# Substitutions in a minibinder against a radical SAM domain protein

The target is a radical SAM domain protein, or possibly one domain of it, with this sequence: MEDILYTYGKNLYVNLTNRCPCNCTFCIRSQKQGLGSAETLWLDHDPSADEVIAAFQAYRLEVFEELIFCGYGEPFCALDNMLAVCRYIRSVSDIKIRVNTNGLGDLINGRETPPLLIGLVDTVSVSLNAPDAQSYLEVTRPSFGIQSFDAMVDFAARCKAASLNTVFSIVDVLPAEEIEACKRLSEQTKIPLRIRHFSGKDA

Its binding site combines an exposed loop (T25, F26, I28), a nonpolar patch (V171, V173, F198) and strands bearing the basic residues R98, R194 and R196.

The binder has 83 residues and starts as: RPPETAEEMAEQIRLYRELSPEAQDAIVRELQEAERRGEIDFAALMGFFPDDPDPQQDPLALIVLALRQLGLDPPEVFAALRR

Predicted starting complex, target first:
């Protein structure tokens, strides 16, 4: 059985799907390798909501700081299952729920999705990865094309407007000028920027 | 081998991004083949981030780290592919 749930640090992670609308220039994970104690993060198939819910029986949620939807694929490609899992978790726990997303959920699903998260998801972390539409297109190669960057920014703004705790996320290994451009975007949108640091021992 | 600083990593990622899409794809295929052969442990490499893991972002650094794990010098690899 592939690992639907996996632990890292103080958090419990939920892996819903391998599907993603992007063909990122840096996607090097093989279909056979896992993370930490997980045998693989590459799923045989999208698990049903019932399969994900059953997997929680092995865990005591109260020992974790957050429950995080994050895996090799984009959680919004499995939106109905994500929402069903969130509703289950709300029925049994007050644990904070975060979704790590590429921000293309409205394009993926053909509708505004942020309102569906109200009352279910506490934090939406939107992976910025590049500071402008052309760079974003080149780096993430989204199937939706050049419009993807603006759609991602609009999605984050809609999450903020829905009173969801919303952040942009980058890694500090981006070129310095791009980090500065991302900071300007954060100021312009009023969406906080989370800078994740490379180097686990020295950062 | 010790991990690279964020600054050193950023410079090598910049060089990688200057490659053609075809060269980038070729590197990815070679690294996936090496992992399939058991020459790369991507799970161990994901530990260089002190926060939580993010498979959608962390692979930027993984390309550089994986090339080094294979005994290659990333700037030299990238320079060869720019020709």
């Amino acid at each position: 059985m592939e690992d639907i749930l996996y632990t890292y640090g103080k958090n419990l992670y939920v892996n819903l799907t391998n599907r993603c609308p992007c063909n990122c220039t840096f996607c090097i994970r093989s279909q056979k390798q896992g993370l930490g104690s997980a045998e693989t993060l590459w799923l045989d198939h999208d698990p049903s909501a019932d399969e994900v819910i059953a997997a929680f029986q092995a865990y005591r949620l109260e020992v974790f700081e957050e429950l995080i939807f994050c895996g090799y694929g984009e959680p919004f490609c499995a939106l109905d299952n994500m929402l069903a899992v969130c509703r289950y978790i709300r029925s049994v726990s007050d644990i904070k729920i975060r979704v790590n997303t590429n921000g293309l959920g409205d394009l993926i699903n053909g509708r505004e999705t942020p309102p569906l998260l109200i009352g279910l998801v506490d934090t939406v972390s939107v992976s910025l990865n590049a500071p402008d539409a052309q760079s974003y297109l080149e780096v993430t190669r989204p199937s939706f094309g050049i419009q993807s960057f603006d759609a991602m920014v609009d999605f984050a703004a809609r999450c903020k407007a829905a009173s969801l705790n919303t952040v942009f996320s980058i890694v500090d290994v981006l070129p310095a000028e791009e980090i500065e451009a991302c900071k300007r975007l954060s100021e312009q949108t009023k969406i906080p920027l989370r800078i994740r640091h490379f180097s686990g021992k020295d950062a | 081998r010790p991990p690279e600083t964020a600054e050193e990593m950023a410079e090598q990622i910049r060089l990688y991004r200057e490659l053609s899409p075809e060269a980038q794809d070729a590197i990815v295929r070679e690294l996936q083949e090496a992992e399939r052969r058991g020459e790369i442990d991507f799970a161990a490499l994901m530990g260089f981030f002190p926060d939580d893991p993010d498979p959608q972002q962390d692979p930027l650094a993984l390309i550089v780290l994986a090339l080094r794990q294979l005994g290659l010098d990333p700037p030299e690899v990238f320079a060869a592919l720019r020709r």

All structures and binding effects here come from computation, with none measured experimentally. Each candidate is compared with the working design, the best so far. Substituted residues belong to the binder, and the partners they touch belong to the target.

Candidate 1 is A6→I/Q32→R/D52→N. A6 grazes target D172, V173 and F198, Q32 rests on I28, and D52 forms salt bridges with R98 and R194. With these substitutions, affinity will probably decrease. I6 meets D172, R32 only brushes I28 and S30, and N52 keeps a backbone hydrogen bond to R196 but neither salt bridge. Removing a negative charge beside these arginines is the likeliest cost.

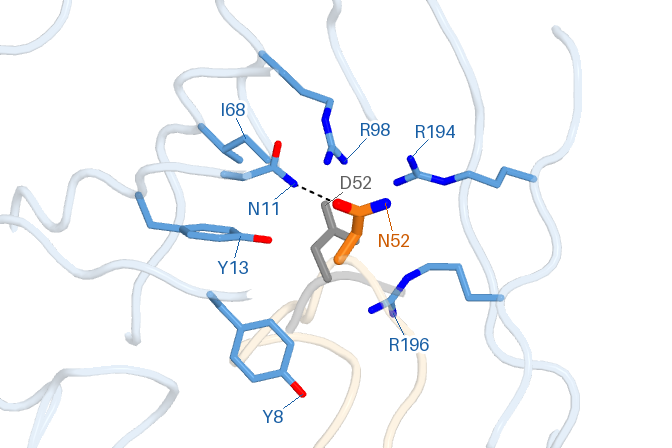
D52→N near target R98, R194 and R196, with the old side chain gray, the new one orange and target residues blue. Each close-up shows one of several predicted models, with close polar atoms joined by dashes; only those that persist from model to model count as bonds in the text.

Candidate 2 is F48→E/I63→Q. Loop residue F48 lies against target F198 and pairs its backbone with S199, while I63 in helix 3 touches F26. Following the change, the binder is predicted to bind about as strongly as before. E48 has no lasting contact, whereas Q63 stays on F26 and hydrogen-bonds to its backbone. Gain may offset loss, and the working design is unchanged.

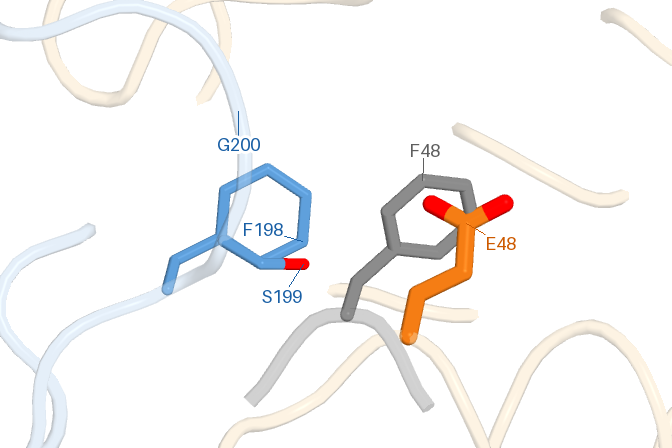
F48→E beside target F198, S199 and G200.

Candidate 3 is Q57→R/D58→E, early in helix 3. Q57 hydrogen-bonds to target N129, S169 and R196, and D58 pairs with R196. The variant's computed affinity is roughly maintained. R57 finds a salt bridge with E74, and E58 preserves the one with R196. One polar network apparently replaces another of similar value, and neither substitution is kept.

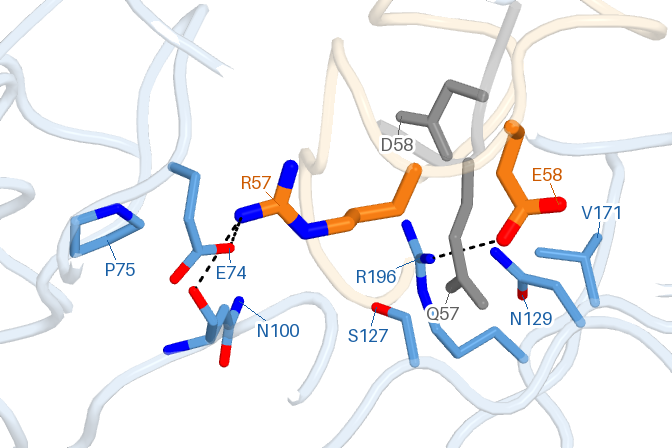
Q57→R/D58→E among target E74, N129 and R196.

Candidate 4 is D25→N/L65→E. D25 in helix 2 forms a salt bridge with target R141, and L65 in helix 3 leans on F198. With this pair, affinity will probably stay put. N25 hydrogen-bonds to R141 and E65 still reaches F198, which may explain the tolerance. The starting sequence remains the working design.

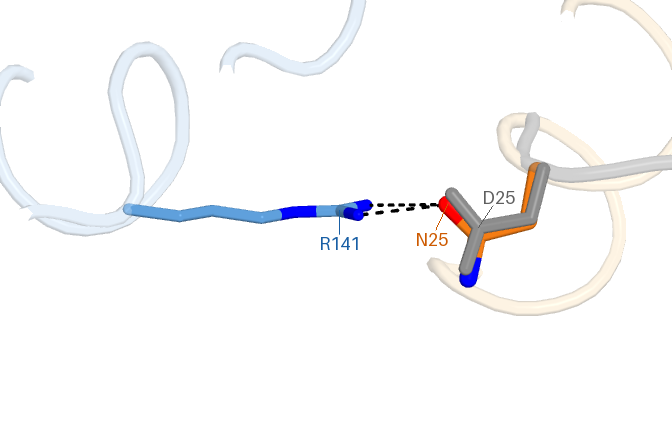
D25→N beside target R141.

Candidate 5 is R17→V/P50→Q/P53→Y. R17 in helix 1 pairs with target E178, while in the loop P50 skims S199 and P53 nestles against Y8, Y13 and L35. Following these substitutions, predicted binding is far weaker. No reliable bound arrangement emerges, so contacts cannot explain the result. Tyrosine may crowd the space P53 fills, but the other changes could also be responsible.

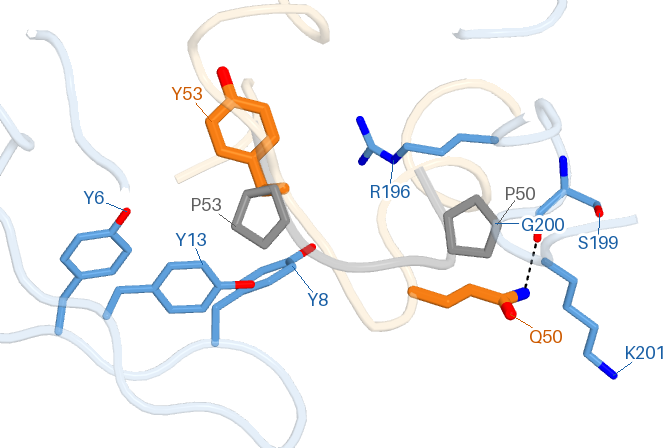
P53→Y/P50→Q with target Y8, Y13 and S199.

Candidate 6 is Y16→F/M46→F. Y16 in helix 1 touches target T25 and hydrogen-bonds to its backbone, and loop residue M46 rests on L35. The variant's predicted affinity increases. F16 settles against F26, while F46 only grazes Y8 and Y72. Pairing two aromatic rings plausibly outweighs the lost hydrogen bond, though neither substitution is tested alone. Both enter the working design.

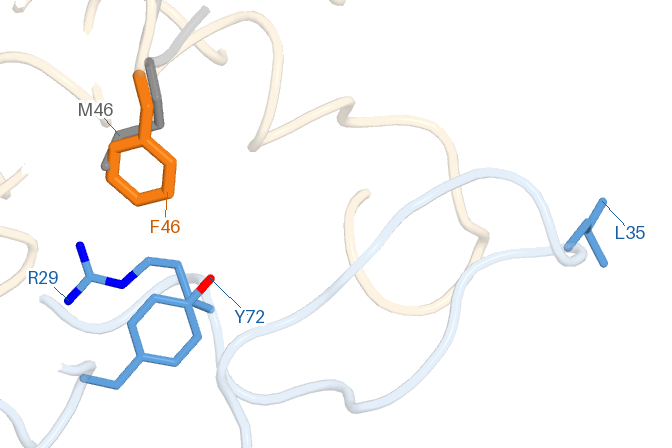
M46→F near target R29, L35 and Y72.

Candidate 7 is E4→I/P59→T. E4, near the binder's N terminus, brushes target G200 and K201, and P59 in helix 3 now scarcely reaches F26. With these substitutions, affinity will probably increase. I4 lies against F198 and T59 makes firmer contact with F26, so both may help cover exposed aromatic surface. Both are carried forward.

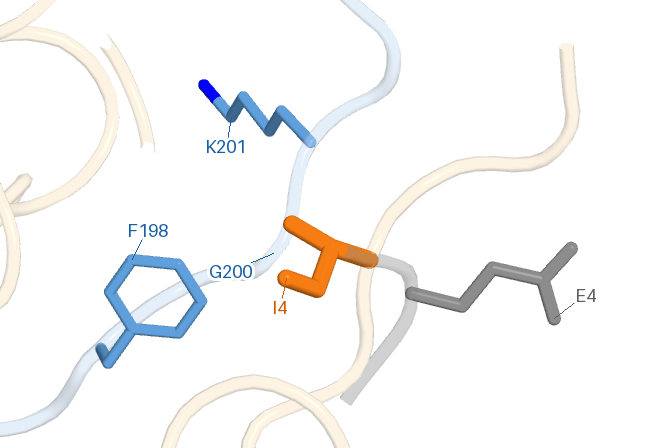
E4→I near target F198, G200 and K201.

Candidate 8 is R17→H/T59→Y. R17 touches target V139 and pairs with E178, and T59 sits on F26. Following the change, the binder is expected to bind more weakly. H17 trades the salt bridge for a hydrogen bond to T25, and Y59 spreads across F26 through R29. Binder Q56 also loses hydrogen bonds to E74 and N102. The added surface seemingly fails to repay these polar losses.

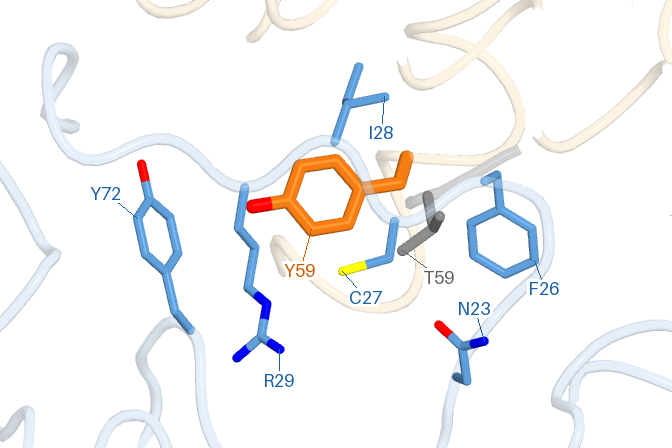
T59→Y beside target F26, C27, I28 and R29.

Candidate 9 is Q24→E/D52→P. Q24 in helix 2 touches target F26 and hydrogen-bonds to R141, while D52 now pairs with R98, R194 and R196. The variant's modelled affinity decreases sharply. E24 gains a salt bridge with R141, but P52 lies against Y6, Y8, Y13 and L35. Binder D51 takes over R194 and R196 without rescuing the result. As in candidate 1, losing the aspartate at 52 looks costly.

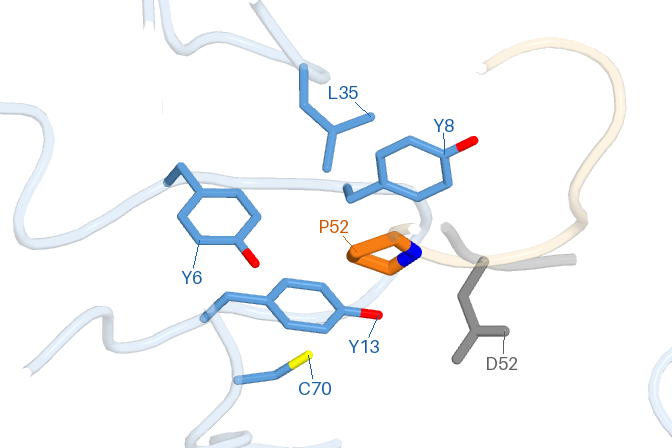
D52→P near target Y6, Y8, Y13 and L35, with the old binder laid onto the new pose.

Candidate 10 is I13→Y/F42→Q. I13 in helix 1 contacts target V173, and loop residue F42 covers I28 and R29. With this pair, affinity will probably hold steady. Y13 reaches both V173 and L174, while Q42 hydrogen-bonds to Y72 and the I28 backbone. Polar contacts appear to make up for the lost ring, and the working design stands.

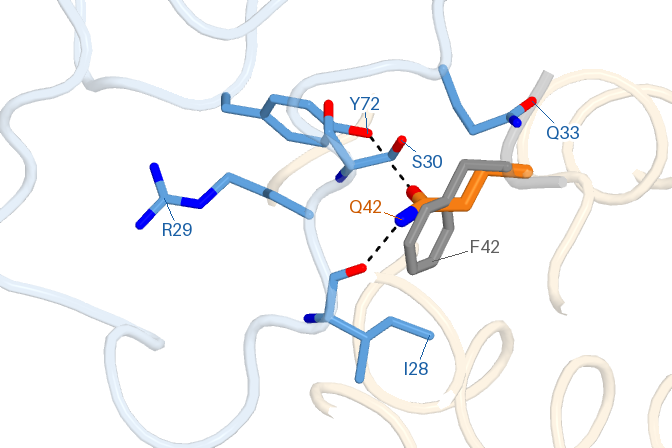
F42→Q near target I28, R29 and Y72.

Candidate 11 is R1→V/P55→N/I63→F. R1 hardly reaches target D202, loop residue P55 fits against G71 and Y72, and I63 touches F26. Following these substitutions, computed binding is much weaker. The binder cannot be placed with confidence, leaving the cause open. Losing proline's rigidity could loosen the loop, or the larger F63 could crowd the interface.

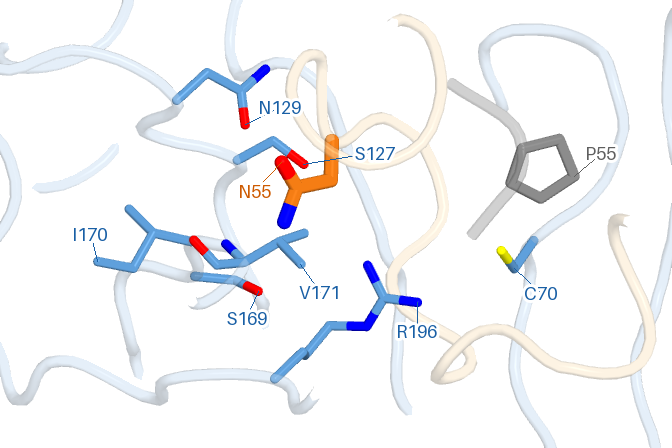
P55→N with target C70, S127, S169 and R196, the variant laid onto the earlier design's pose.

Candidate 12 is Q57→E/L60→P. Q57 hydrogen-bonds to target N129, S169 and R196, and L60 touches F26 and V139. The variant's predicted affinity decreases. E57 bonds to S127 and S169 and pairs with R196, P60 retains only F26, and binder Q56 loses bonds to E74 and N102. Proline lacks the backbone NH that a helix uses, so it may distort helix 3, although E57 could share the blame.

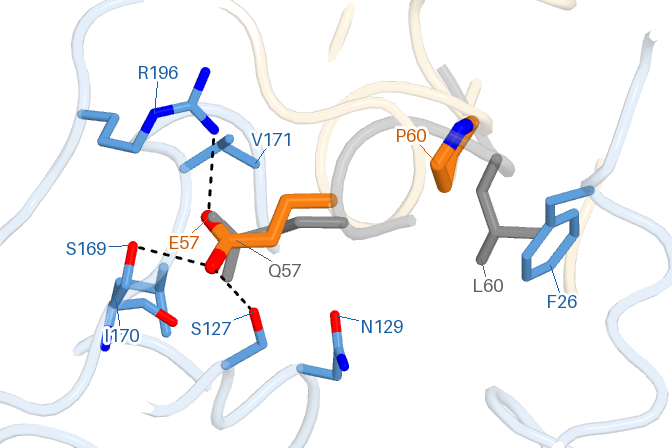
Q57→E/L60→P with target F26, S127, S169 and R196.

Candidate 13 is L15→R/Q32→R. L15 in helix 1 has no regular partner, while Q32 in helix 2 touches target I28 and hydrogen-bonds to the C27 backbone. With two new arginines, affinity will probably stay about the same. R15 remains unengaged, and R32 keeps the old contacts while adding a bond to the C24 backbone. That bond seems worth little, and neither substitution is adopted.

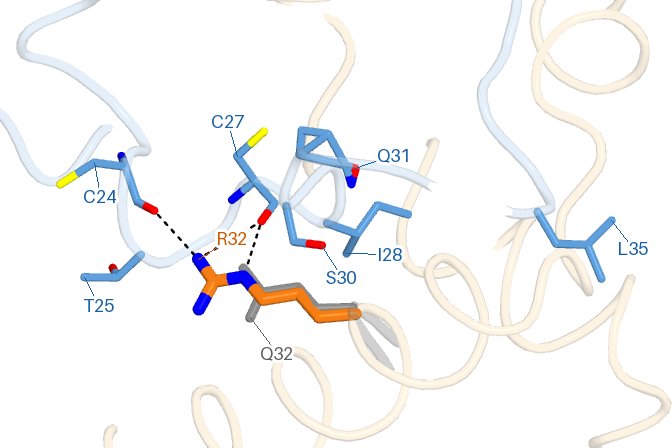
Q32→R beside target C24, C27 and I28.

Candidate 14 is M9→F/P50→D/L60→P. M9 in helix 1 lies against target V173 and F198, P50 against S199, and L60 against F26 and V139. Following the change, the binder is predicted to bind more weakly. It shifts on the target: F9 additionally reaches K201, D50 hydrogen-bonds to H197, P60 loses contact, and binder I4 leaves F198. The helical proline is again suspect, as is the bulk of F9.

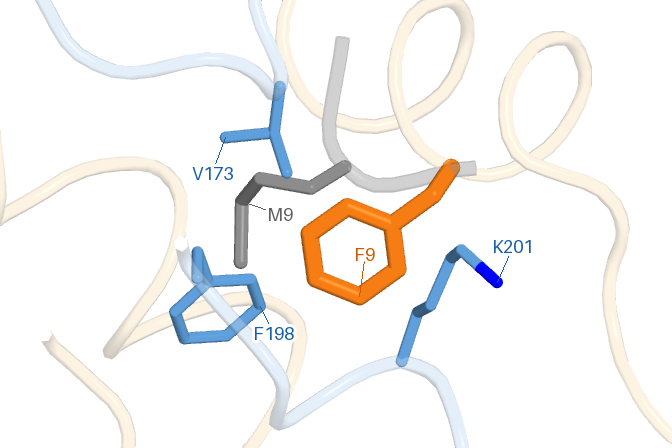
M9→F near target V173, F198 and K201.

Candidate 15 is F48→T/P50→D/Q56→R. F48 touches target F198, G200, K201 and A203, P50 rests on S199, and Q56 hydrogen-bonds to G73, E74 and N102. The variant's computed affinity increases. T48 preserves the F198 contact and the backbone pairing with S199. D50 pairs its backbone with H197, plausibly using the NH that proline lacks, and R56 forms a salt bridge with E74. These new bonds probably contribute, and all three substitutions join the working design.

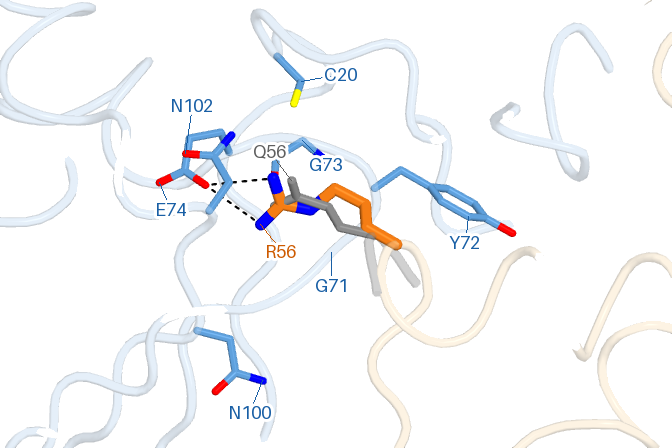
Q56→R beside target Y72, G73 and E74.

Candidate 16 is Q32→K/F46→P. Q32 bonds to the target's C27 backbone, and F46 now lies against Y8 and L41. With these substitutions, affinity will probably be little changed. K32 keeps the bond and touches I28, while P46 meets K201 and D202 instead. This part of the loop appears adaptable, but the pair is not retained.

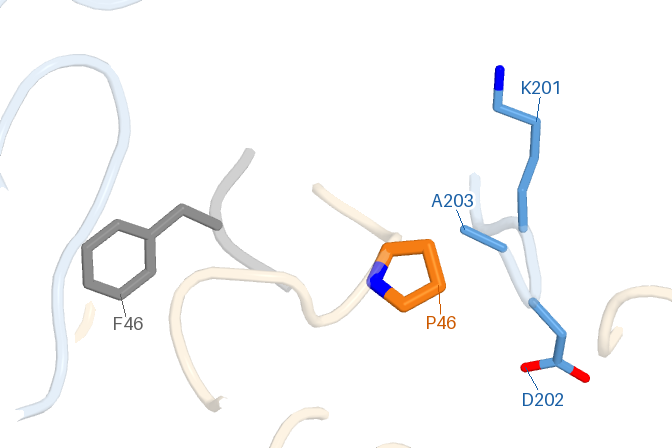
F46→P near target K201, D202 and A203, with the old binder laid onto the new pose.

Candidate 17 is D50→P/T59→P, restoring two original prolines. D50 hydrogen-bonds to the target's H197 backbone, and T59 contacts F26. Following the reversal, predicted binding is far weaker. Both prolines still touch these partners, but the H197 hydrogen bonds vanish, and binder A6 and Q24 leave F198 and F26, respectively. Lost backbone pairing is a plausible cause, though P59 may contribute.

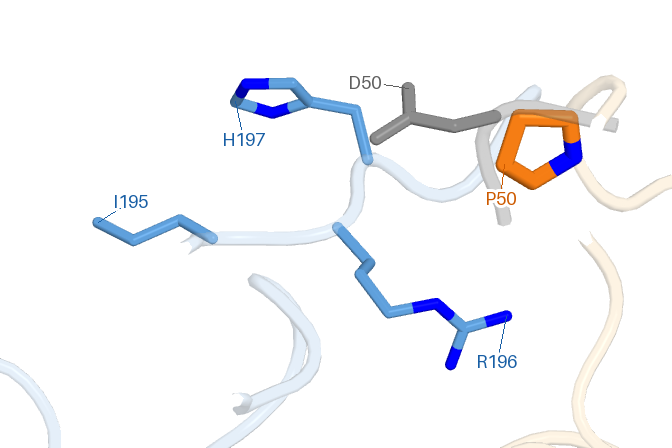
D50→P beside target I195, R196 and H197.

The best design overall is candidate 15, which carries E4→I/Y16→F/M46→F/F48→T/P50→D/Q56→R/P59→T. It is predicted to bind far better than the start, with a confidently modelled interface. Its sequence is: RPPITAEEMAEQIRLFRELSPEAQDAIVRELQEAERRGEIDFAALFGTFDDDPDPRQDTLALIVLALRQLGLDPPEVFAALRR

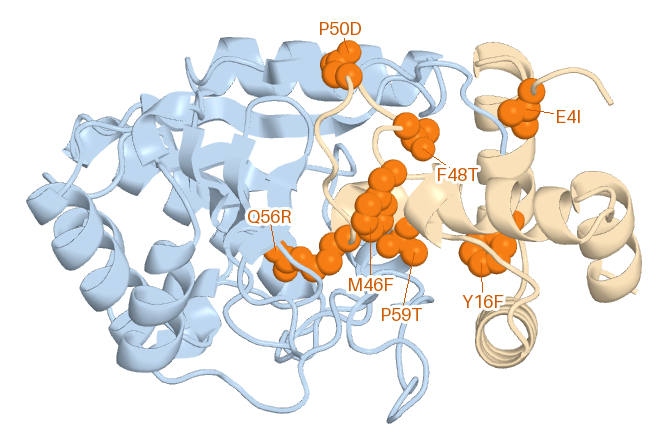
The final complex, with the target pale blue, the binder pale orange and side chains that differ from the start as orange spheres.

The predictions favor a binder with a polar center and nonpolar flanks. At the center, binder D52 faces target R98 and R194, an acid at 58 meets R196, and R56 meets E74. Position 57 supplies a long hydrogen-bonding side chain, while the backbones of T48 and D50 pair with target S199 and H197. On one flank, binder I4, M9, I13 and F49 cover the patch around V173 and F198. On the other, binder F16, V28 and T59 cover F26, with binder R17 pairing with E178 nearby.

Binder positions 32, 42, 46 and 48 appear to accept varied chemistry. The predictions disfavor candidates that remove the charge at 52 or 17, put proline at 60, return prolines to 50 and 59, or replace P53 or P55. Because the substitutions always come in groups, each of these preferences remains an inference.